Nanobody mutations against an SCP2 domain-containing protein from Vagococcus

Target sequence: MLEERRKAEMISHELLRYFFTQRTKGIQMSIVFEDNQFVVTVQGEMANSPQDLEDFTWLLSVERDPDLDEYAEGLVGTHHEAEDFALLGIMTDKAEVDFTEGKLTVKLYRAFLFQK

Starting nanobody (VHH): QVQLVESGGGLVQAGGSLRLSCAASGRTRSAQAMGWFRQAQGKEREFVATITRIGDRTYYTNSVKGRFTISRDDATNTVYLQMNSLKPEDTAIYYCAAALVTYSGGNNEPSLYNYWGQGTQVTVSS

Folding the sequences together gives this model.
């Protein structure tokens, strides 16, 4: 659990970086820990849909790879290039991206991997 | 690189029912909305229904409301269109589509969709 809280912090930090590139007027964020996963949600208000939103969504869709968690973790927050957002895909199971009524919403889901 | 394969089309009498399936494969995580469109002979492709990933919101064109239901099974990466009370004017090729972004208004324009299936024929006889 402590390790998963650290991953939630890193995922949140990287997701916020995308929103800051988009000149948002306000940002709301939540991190919710559930029994079997955590969910990071960031919402930001902006006048227009980001021009790179499809590219961002594509990068978020990179398949999760638990074997790369520590590699991705070491790189998060040290890069400023657009392709760095693929690290979010590597660390998460599902992404939901929506631009509705001047608000961008991104939700990232990460299941806990444990043995019963 | 999302591949979409429709199935379940066929010939049915007016008043009957069909269930269309759309199996998705490839980079299916990228799809934020899935939709059904149809094209009757000699007409342009028109919106039928869409389902979004966020909120599982559903949208329908007016002529099918109350008769058609779109649904999604994430475990099998499959989207369904249950079509009830079919009418001859429902006769068309039905296409499944996937979009990378969800917009207001339920993604009801074909230009908002990035990936398309090859289509399945639905024919409703009187």
């Amino acid at each position: 659990m402590l390790e998963e809280r650290r991953k939630a912090e890193m995922i949140s930090h990287e997701l916020l970086r995308y929103f800051f590139t988009q000149r948002t007027k306000g940002i709301q964020m939540s991190i919710v820990f559930e029994d079997n996963q955590f969910v990071v949600t960031v919402q930001g208000e902006m006048a227009n849909s980001p021009q790179d939103l499809e590219d961002f969504t594509w990068l978020l869709s990179v398949e999760r790879d638990p074997d790369l968690d520590e590699y991705a973790e070491g790189l998060v927050g040290t890069h400023h290039e657009a392709e760095d957002f693929a690290l979010l895909g590597i660390m998460t199971d599902k992404a939901e991206v929506d631009f509705t009524e001047g608000k961008l919403t991104v939700k990232l889901y990460r299941a806990f991997l444990f043995q019963k | 690189q999302v591949q979409l394969v429709e199935s379940g089309g066929g010939l049915v009498q007016a008043g009957g029912s069909l269930r269309l399936s759309c199996a998705a494969s490839g980079r299916t995580r990228s799809a934020q909305a899935m939709g059904w469109f149809r094209q009757a002979q000699g007409k342009e492709r028109e919106f039928v229904a869409t389902i979004t990933r966020i909120g599982d919101r559903t949208y329908y064109t007016n002529s099918v409301k109350g008769r058609f239901t779109i649904s999604r099974d994430d475990a099998t990466n499959t989207v369904y269109l249950q079509m009830n009370s079919l009418k001859p004017e429902d006769t068309a090729i039905y296409y499944c589509a996937a979009a990378l972004v969800t917009y207001s208004g339920g993604n009801n324009e074909p230009s908002l969709y990035n990936y398309w299936g090859q289509g399945t024929q639905v024919t409703v006889s009187s």

The site on the target spans a helix that includes Glu54, Thr57 and Trp58, the loop after it, and a strand running from Asp93 to Thr100. Numbering is sequential along each chain, not by an antibody scheme. Every structure and binding outcome here is computed, and nothing was measured. All mutations are in the nanobody, and each variant is compared with the parent, the best design up to that point.

Variant 1. R29Q replaces a CDR1 arginine that hydrogen-bonds to the target backbone at Leu60, Val62, Thr92 and Asp93. In a word, predicted binding is worse. No reliable pose emerges. Glutamine is shorter and uncharged, and probably cannot reach the same spread of carbonyls.

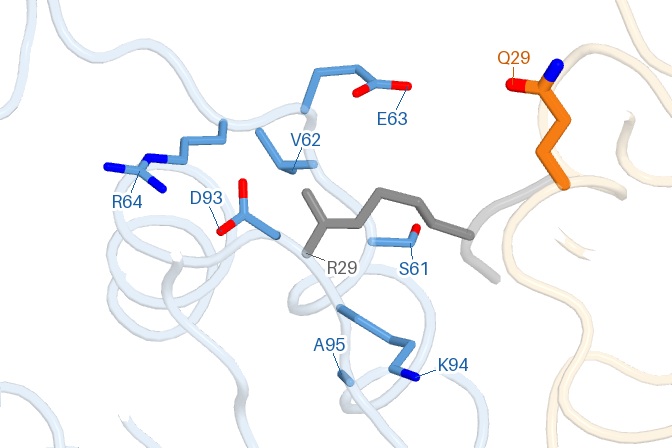
R29Q overlaid on the parent's pose near target Ser61, Val62 and Asp93, with the old side chain gray, the new one orange and the target blue. The close-ups each come from a single predicted structure, whose polar contacts are dashed; the discussion ignores those that don't recur across predictions.

Variant 2. R27N+L100I+T102F changes Arg27 of CDR1, which lies against target Trp58, Ser61 and Val62, and CDR3 residues Leu100 and Thr102, which touch target Glu54 and Asp98 respectively. Following these mutations, the modelled complex shows impaired binding. Its pose is uncertain. Asparagine may be too short to cover Trp58, though any of the three could be responsible.

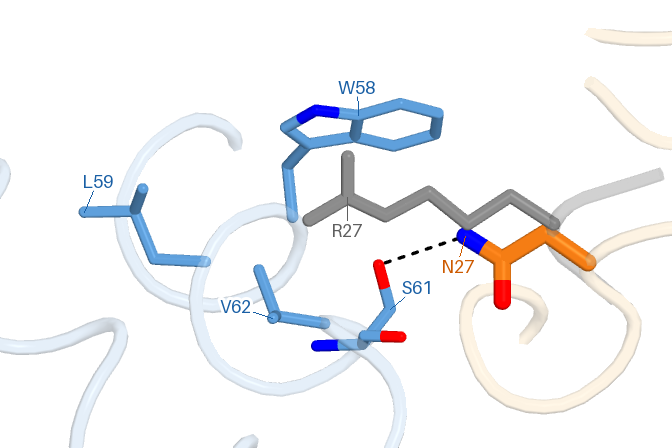
R27N beside target Trp58, Ser61 and Val62.

Variant 3. N114R alters a CDR3 asparagine that hydrogen-bonds to target Glu54. Here the mutation sharply lowers predicted binding. Arginine looks like a natural partner for glutamate, but the nanobody cannot be placed with confidence, so no contacts explain the result.

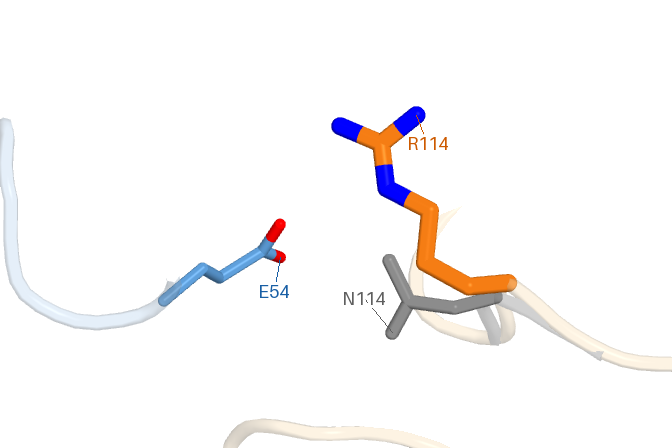
N114R overlaid on the parent's pose beside target Glu54.

Variant 4. R57Y+L100R+T102R removes the CDR2 arginine that forms a salt bridge with target Asp98, and puts arginines at the CDR3 positions facing target Glu54 and Asp98. With these installed, the nanobody is expected to be an inferior binder. No dependable pose results. Adding positive charge opposite acidic residues is not enough here, perhaps because the long side chains crowd the loop.

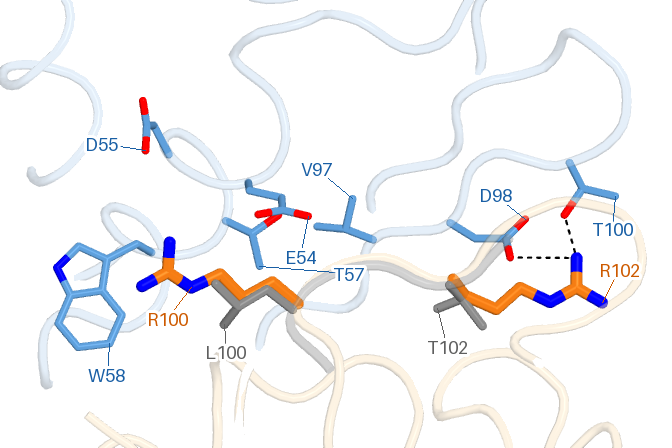
T102R and L100R near target Glu54, Thr57 and Asp98.

Variant 5. R27M+R57K+Y103F changes the arginines contacting target Trp58 and Asp98, plus a CDR3 tyrosine that grazes target Ser49, Phe99 and Thr100. The computed binding call is a large loss, with no settled pose. The swaps look mild, but together they remove two guanidinium groups and a hydroxyl, which may cost hydrogen bonds.

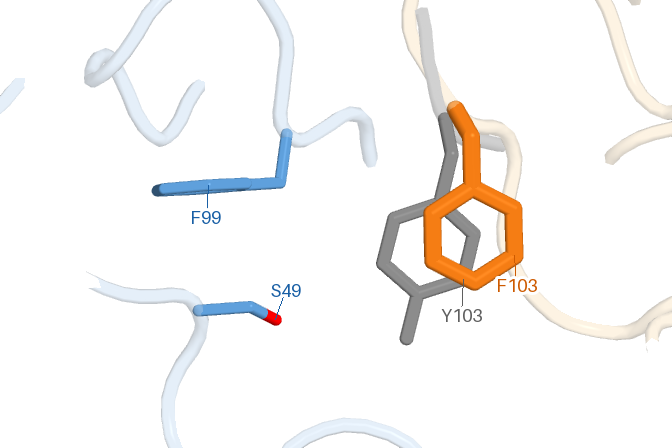
Y103F overlaid on the parent's pose near target Ser49 and Phe99.

Variant 6. Q32P+Y103Q+N114D replaces Gln32 of CDR1, which hydrogen-bonds to the target backbone at Ala95 and Val97, along with the lightly engaged Tyr103 and Asn114, the partner of target Glu54. The one-word prediction is worse, and by a wide margin. The pose is unresolved. Plausibly, proline cannot supply glutamine's hydrogen bonds and aspartate repels Glu54, but neither is tested alone.

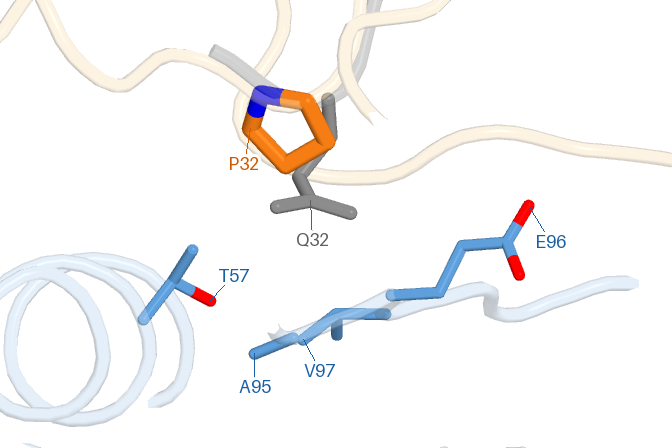
Q32P beside target Thr57, Ala95, Glu96 and Val97.

Variant 7. I54R+T102L+Y103L changes Ile54 of CDR2, which rests on target Glu96, Asp98, Thr105 and Lys107, and CDR3 residues Thr102 and Tyr103, near target Phe99. After these mutations, predicted binding is severely impaired. No convincing pose is found. Arginine might be repelled by target Lys107, or the leucines might fit poorly along the strand.

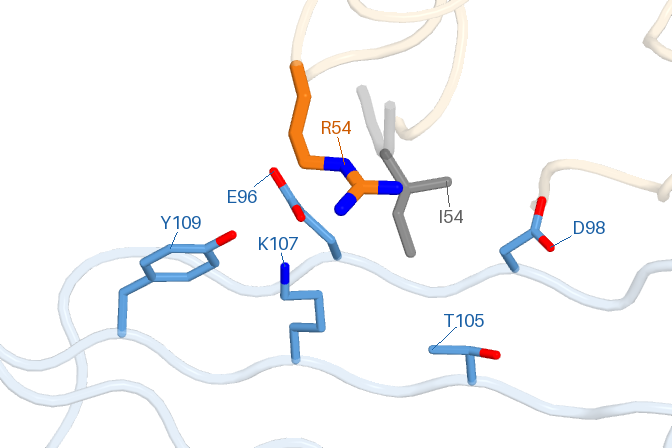
I54R overlaid on the parent's pose near target Glu96, Asp98 and Lys107.

Variant 8. L100F+V101I+N114T alters three CDR3 residues that all contact target Glu54, with Val101 also touching target Leu53. Here the combination lowers modelled binding steeply, and the pose is unreliable. Two larger hydrophobic side chains may overfill the space beside the helix, while threonine may miss asparagine's hydrogen bond.

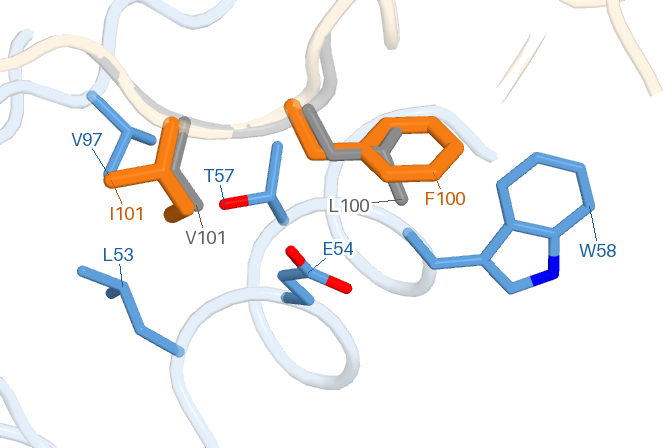
V101I and L100F overlaid on the parent's pose near target Leu53, Glu54 and Thr57.

Variant 9. S30A removes the hydroxyl from a CDR1 serine that rests against target Trp58. With alanine installed, the nanobody is predicted to be a superior binder. Ala30 keeps the same contact. A methyl group probably suits the indole ring better than a hydroxyl with no target partner. This variant becomes the parent.

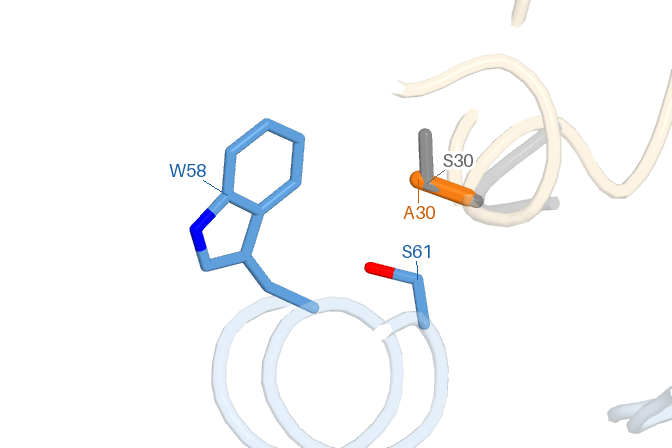
S30A beside target Trp58 and Ser61.

Variant 10. R53Q+I54S+N114R changes Arg53 of CDR2, which lies on target Lys94 and Glu96, its neighbor Ile54, on target Glu96, Asp98 and Lys107, and Asn114, bonded to target Glu54. The predicted call is a heavy loss. There is no trustworthy pose to inspect. N114R is a suspect, given variant 3, but the CDR2 changes cannot be separated from it.

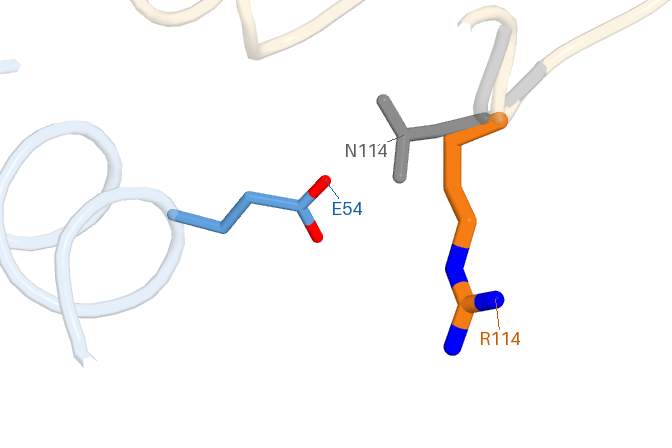
N114R overlaid on the parent's pose next to target Glu54.

Variant 11. R53Q+G105D+N114R again changes the residues facing target Lys94, Glu96 and Glu54, and adds a mutation at CDR3 Gly105, which has no stable target contact. In a word, the prediction is neutral. Gln53 retains the old contacts and Arg114 forms a salt bridge with Glu54. The nanobody's Leu100 gains a backbone hydrogen bond to target Thr57, and Tyr103 meets target Ser49. However, Asp105 sits near the like-charged target Glu101, and Ser104 loses its bond to that residue's backbone. Gains and costs may cancel, and the parent stays.

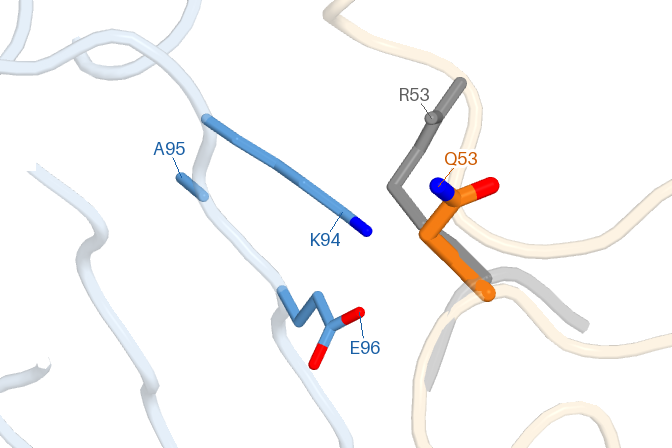
R53Q beside target Lys94, Ala95 and Glu96.

Variant 12. R57T+V101I+Y103L replaces the arginine paired with target Asp98, the valine against target Leu53 and Glu54, and the tyrosine now resting on target Phe99. Following these changes, the computed complex shows greatly impaired binding and no clear pose. V101I and Y103L have each appeared in an earlier large loss, but always with other mutations, so the cause stays open.

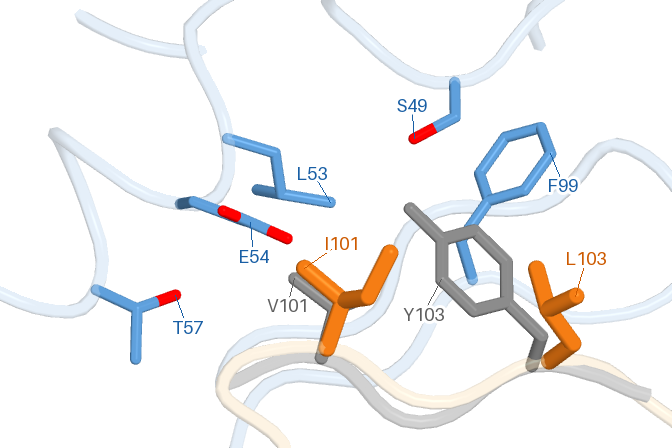
V101I and Y103L overlaid on the parent's pose near target Leu53, Glu54 and Phe99.

Variant 13. A31L+R53Q+I54S enlarges CDR1 Ala31, which has no lasting target contact, and trims the CDR2 pair lying over target Lys94, Glu96, Asp98 and Lys107. Here the mutations raise predicted binding. Neither Leu31 nor Gln53 holds a contact, and Ser54 only brushes Lys94 and Glu96. Elsewhere, the nanobody's Arg29 and Leu100 gain hydrogen bonds to target Thr92 and Thr57, and Val101 reaches target Val97. Thr102 loses its packing against target Asp98, and Ser104 its bond to target Glu101. A slimmer CDR2 may let the other loops settle, although Leu31 could also matter. All three mutations carry forward.

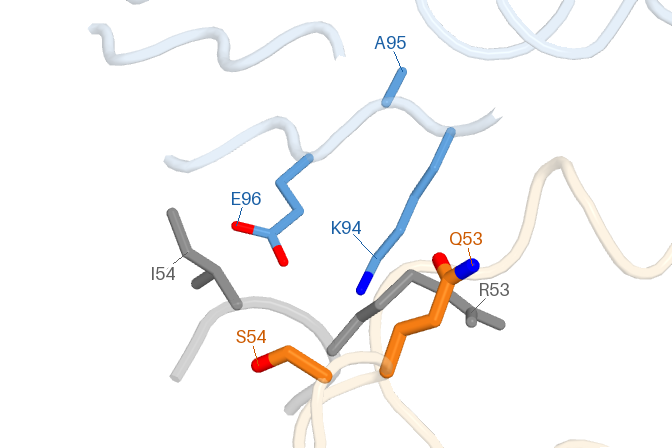
I54S and R53Q near target Lys94 and Glu96, with the previous nanobody overlaid on the new pose.

Variant 14. R29G+R57Y+T102S changes Arg29, with its network of bonds to the target backbone, Arg57, paired with target Asp98, and Thr102, which hydrogen-bonds to target Val97, Asp98 and Phe99. With these in place, the nanobody is modelled as a weaker binder. Gly29 barely reaches target Ser61, Tyr57 has no steady partner, and Val101 slips off target Val97. Ser102 keeps most of threonine's bonds, so the missing arginines are the likelier cause.

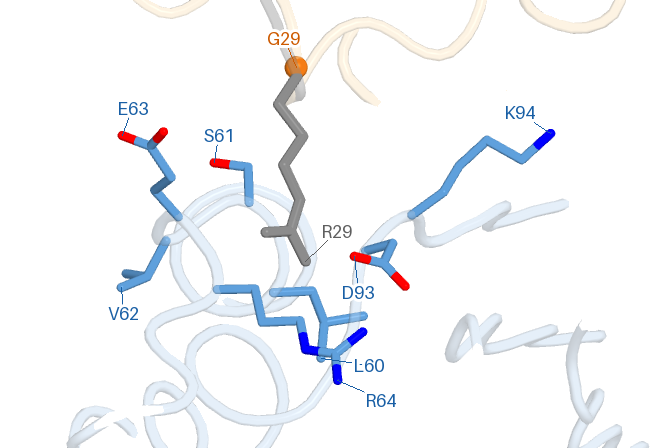
R29G near target Leu60, Ser61, Val62 and Asp93.

Variant 15. R27A+R57Q+N114D replaces the residues that hold target Trp58 and Ser61, Asp98, and Glu54, respectively. The computed call is a large loss, with no credible pose. All three mutations make the nanobody more negative opposite an acidic site, and alanine probably leaves Trp58 less covered.

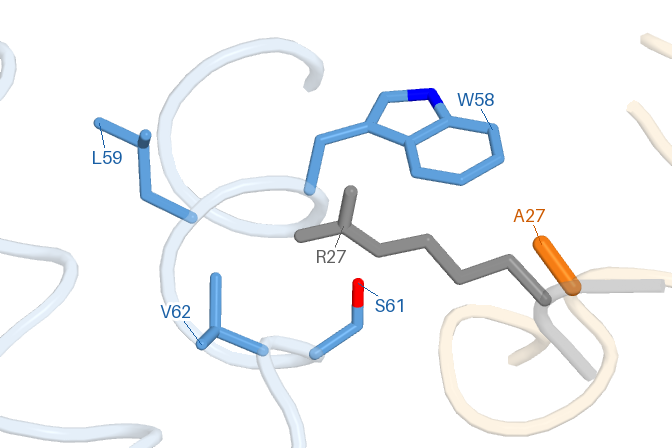
R27A beside target Trp58, Ser61 and Val62.

Variant 16. R57S+T102M+S104Y changes Arg57 and Thr102, both bonded to target Asp98, and CDR3 Ser104, which touches and hydrogen-bonds to target Thr100. Summed up briefly, predicted binding is far worse. Met102 keeps the backbone pairing with target Val97 and Phe99 but loses threonine's other hydrogen bonds. Ser57 makes no stable contact, and Tyr104 touches Thr100 without the hydrogen bond. The loss of polar contacts, particularly both to Asp98, is a likely reason.

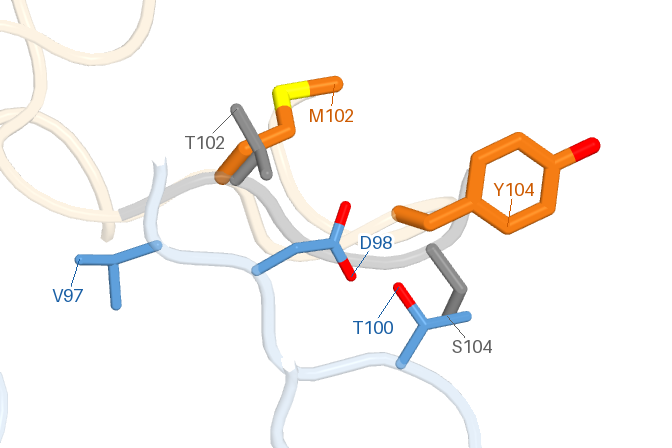
T102M and S104Y along target Val97, Asp98 and Thr100.

Variant 17. N114R is made alone on the current parent, where Asn114 still hydrogen-bonds to target Glu54. Following the mutation, modelled binding is badly impaired. As in variant 3, the pose is undetermined. The salt bridge seen in variant 11 seems to need support from other changes.

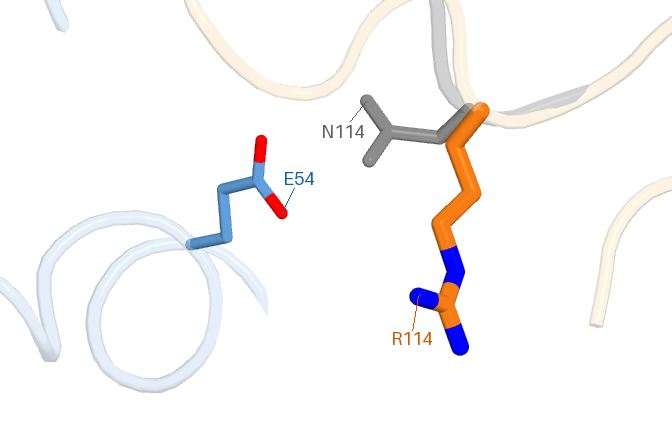
N114R overlaid on the current parent's pose beside target Glu54.

Variant 18. G105D+N114R+Y115L changes Gly105, which has no steady contact, Asn114, bonded to target Glu54, and CDR3 Tyr115, which skims target Trp58. Here the combination raises predicted binding. Arg114 lies against Glu54 and forms a salt bridge, while Asp105 and Leu115 hold no target contact. Framework Val2 now touches Trp58 and Val101 meets target Asp98, although Ser104 no longer packs against target Thr100. Comparison with variant 17 shows that G105D, Y115L or both make the difference. G105D accompanies Arg114 in both variants where the bridge appears, so it may shape the loop to accommodate the arginine. All three mutations are kept.

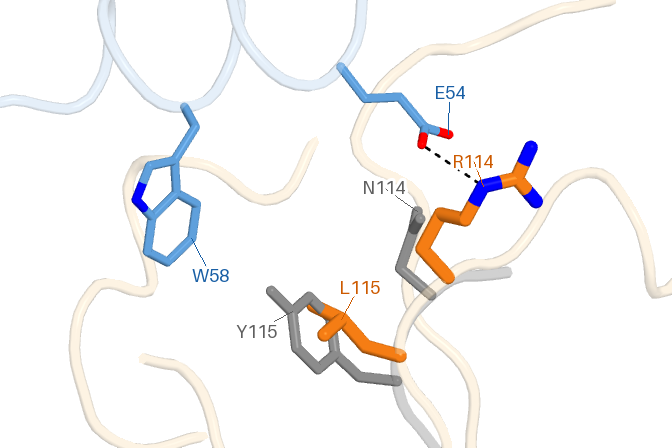
N114R and Y115L beside target Glu54 and Trp58.

Variant 18 is the best design overall, carrying S30A+A31L+R53Q+I54S+G105D+N114R+Y115L. It is predicted to bind far better than the starting nanobody, although confidence in its modelled interface is only moderate.

Final sequence: QVQLVESGGGLVQAGGSLRLSCAASGRTRALQAMGWFRQAQGKEREFVATITQSGDRTYYTNSVKGRFTISRDDATNTVYLQMNSLKPEDTAIYYCAAALVTYSDGNNEPSLYRLWGQGTQVTVSS

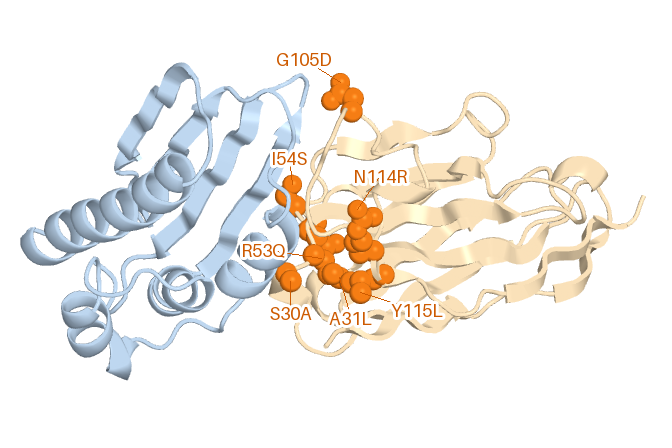
The whole final complex, with the target pale blue, the nanobody pale orange and side chains that differ from the start as orange spheres.

The predictions favor an interface carried by CDR1 and CDR3. In CDR1, that means arginine at 29 to bond with the target backbone from Leu60 to Val62 and around Thr92, arginine at 27 and a small nonpolar residue at 30 against target Trp58, and glutamine at 32 to bond with the target strand. In CDR3, Leu100 and Val101 supply moderately sized hydrophobic packing, Thr102 pairs with the strand and offers a hydroxyl to target Asp98, and Tyr103 rests on target Phe99. Only positions 29, 30 and 114 are tested singly, so the other preferences are less certain.

Target Glu54 accepts asparagine at nanobody position 114, while arginine there is favored only together with Asp105 and Leu115. CDR2 tolerates smaller polar residues at 53 and 54 when accompanied by Leu31. Arg57 is safest retained, since every variant replacing it fares worse, although its salt bridge is not among the final contacts. The predictions argue against shortening the CDR1 arginines, adding bulk at positions 100 to 102, placing aspartate opposite Glu54, and assuming that an opposite charge will help on its own.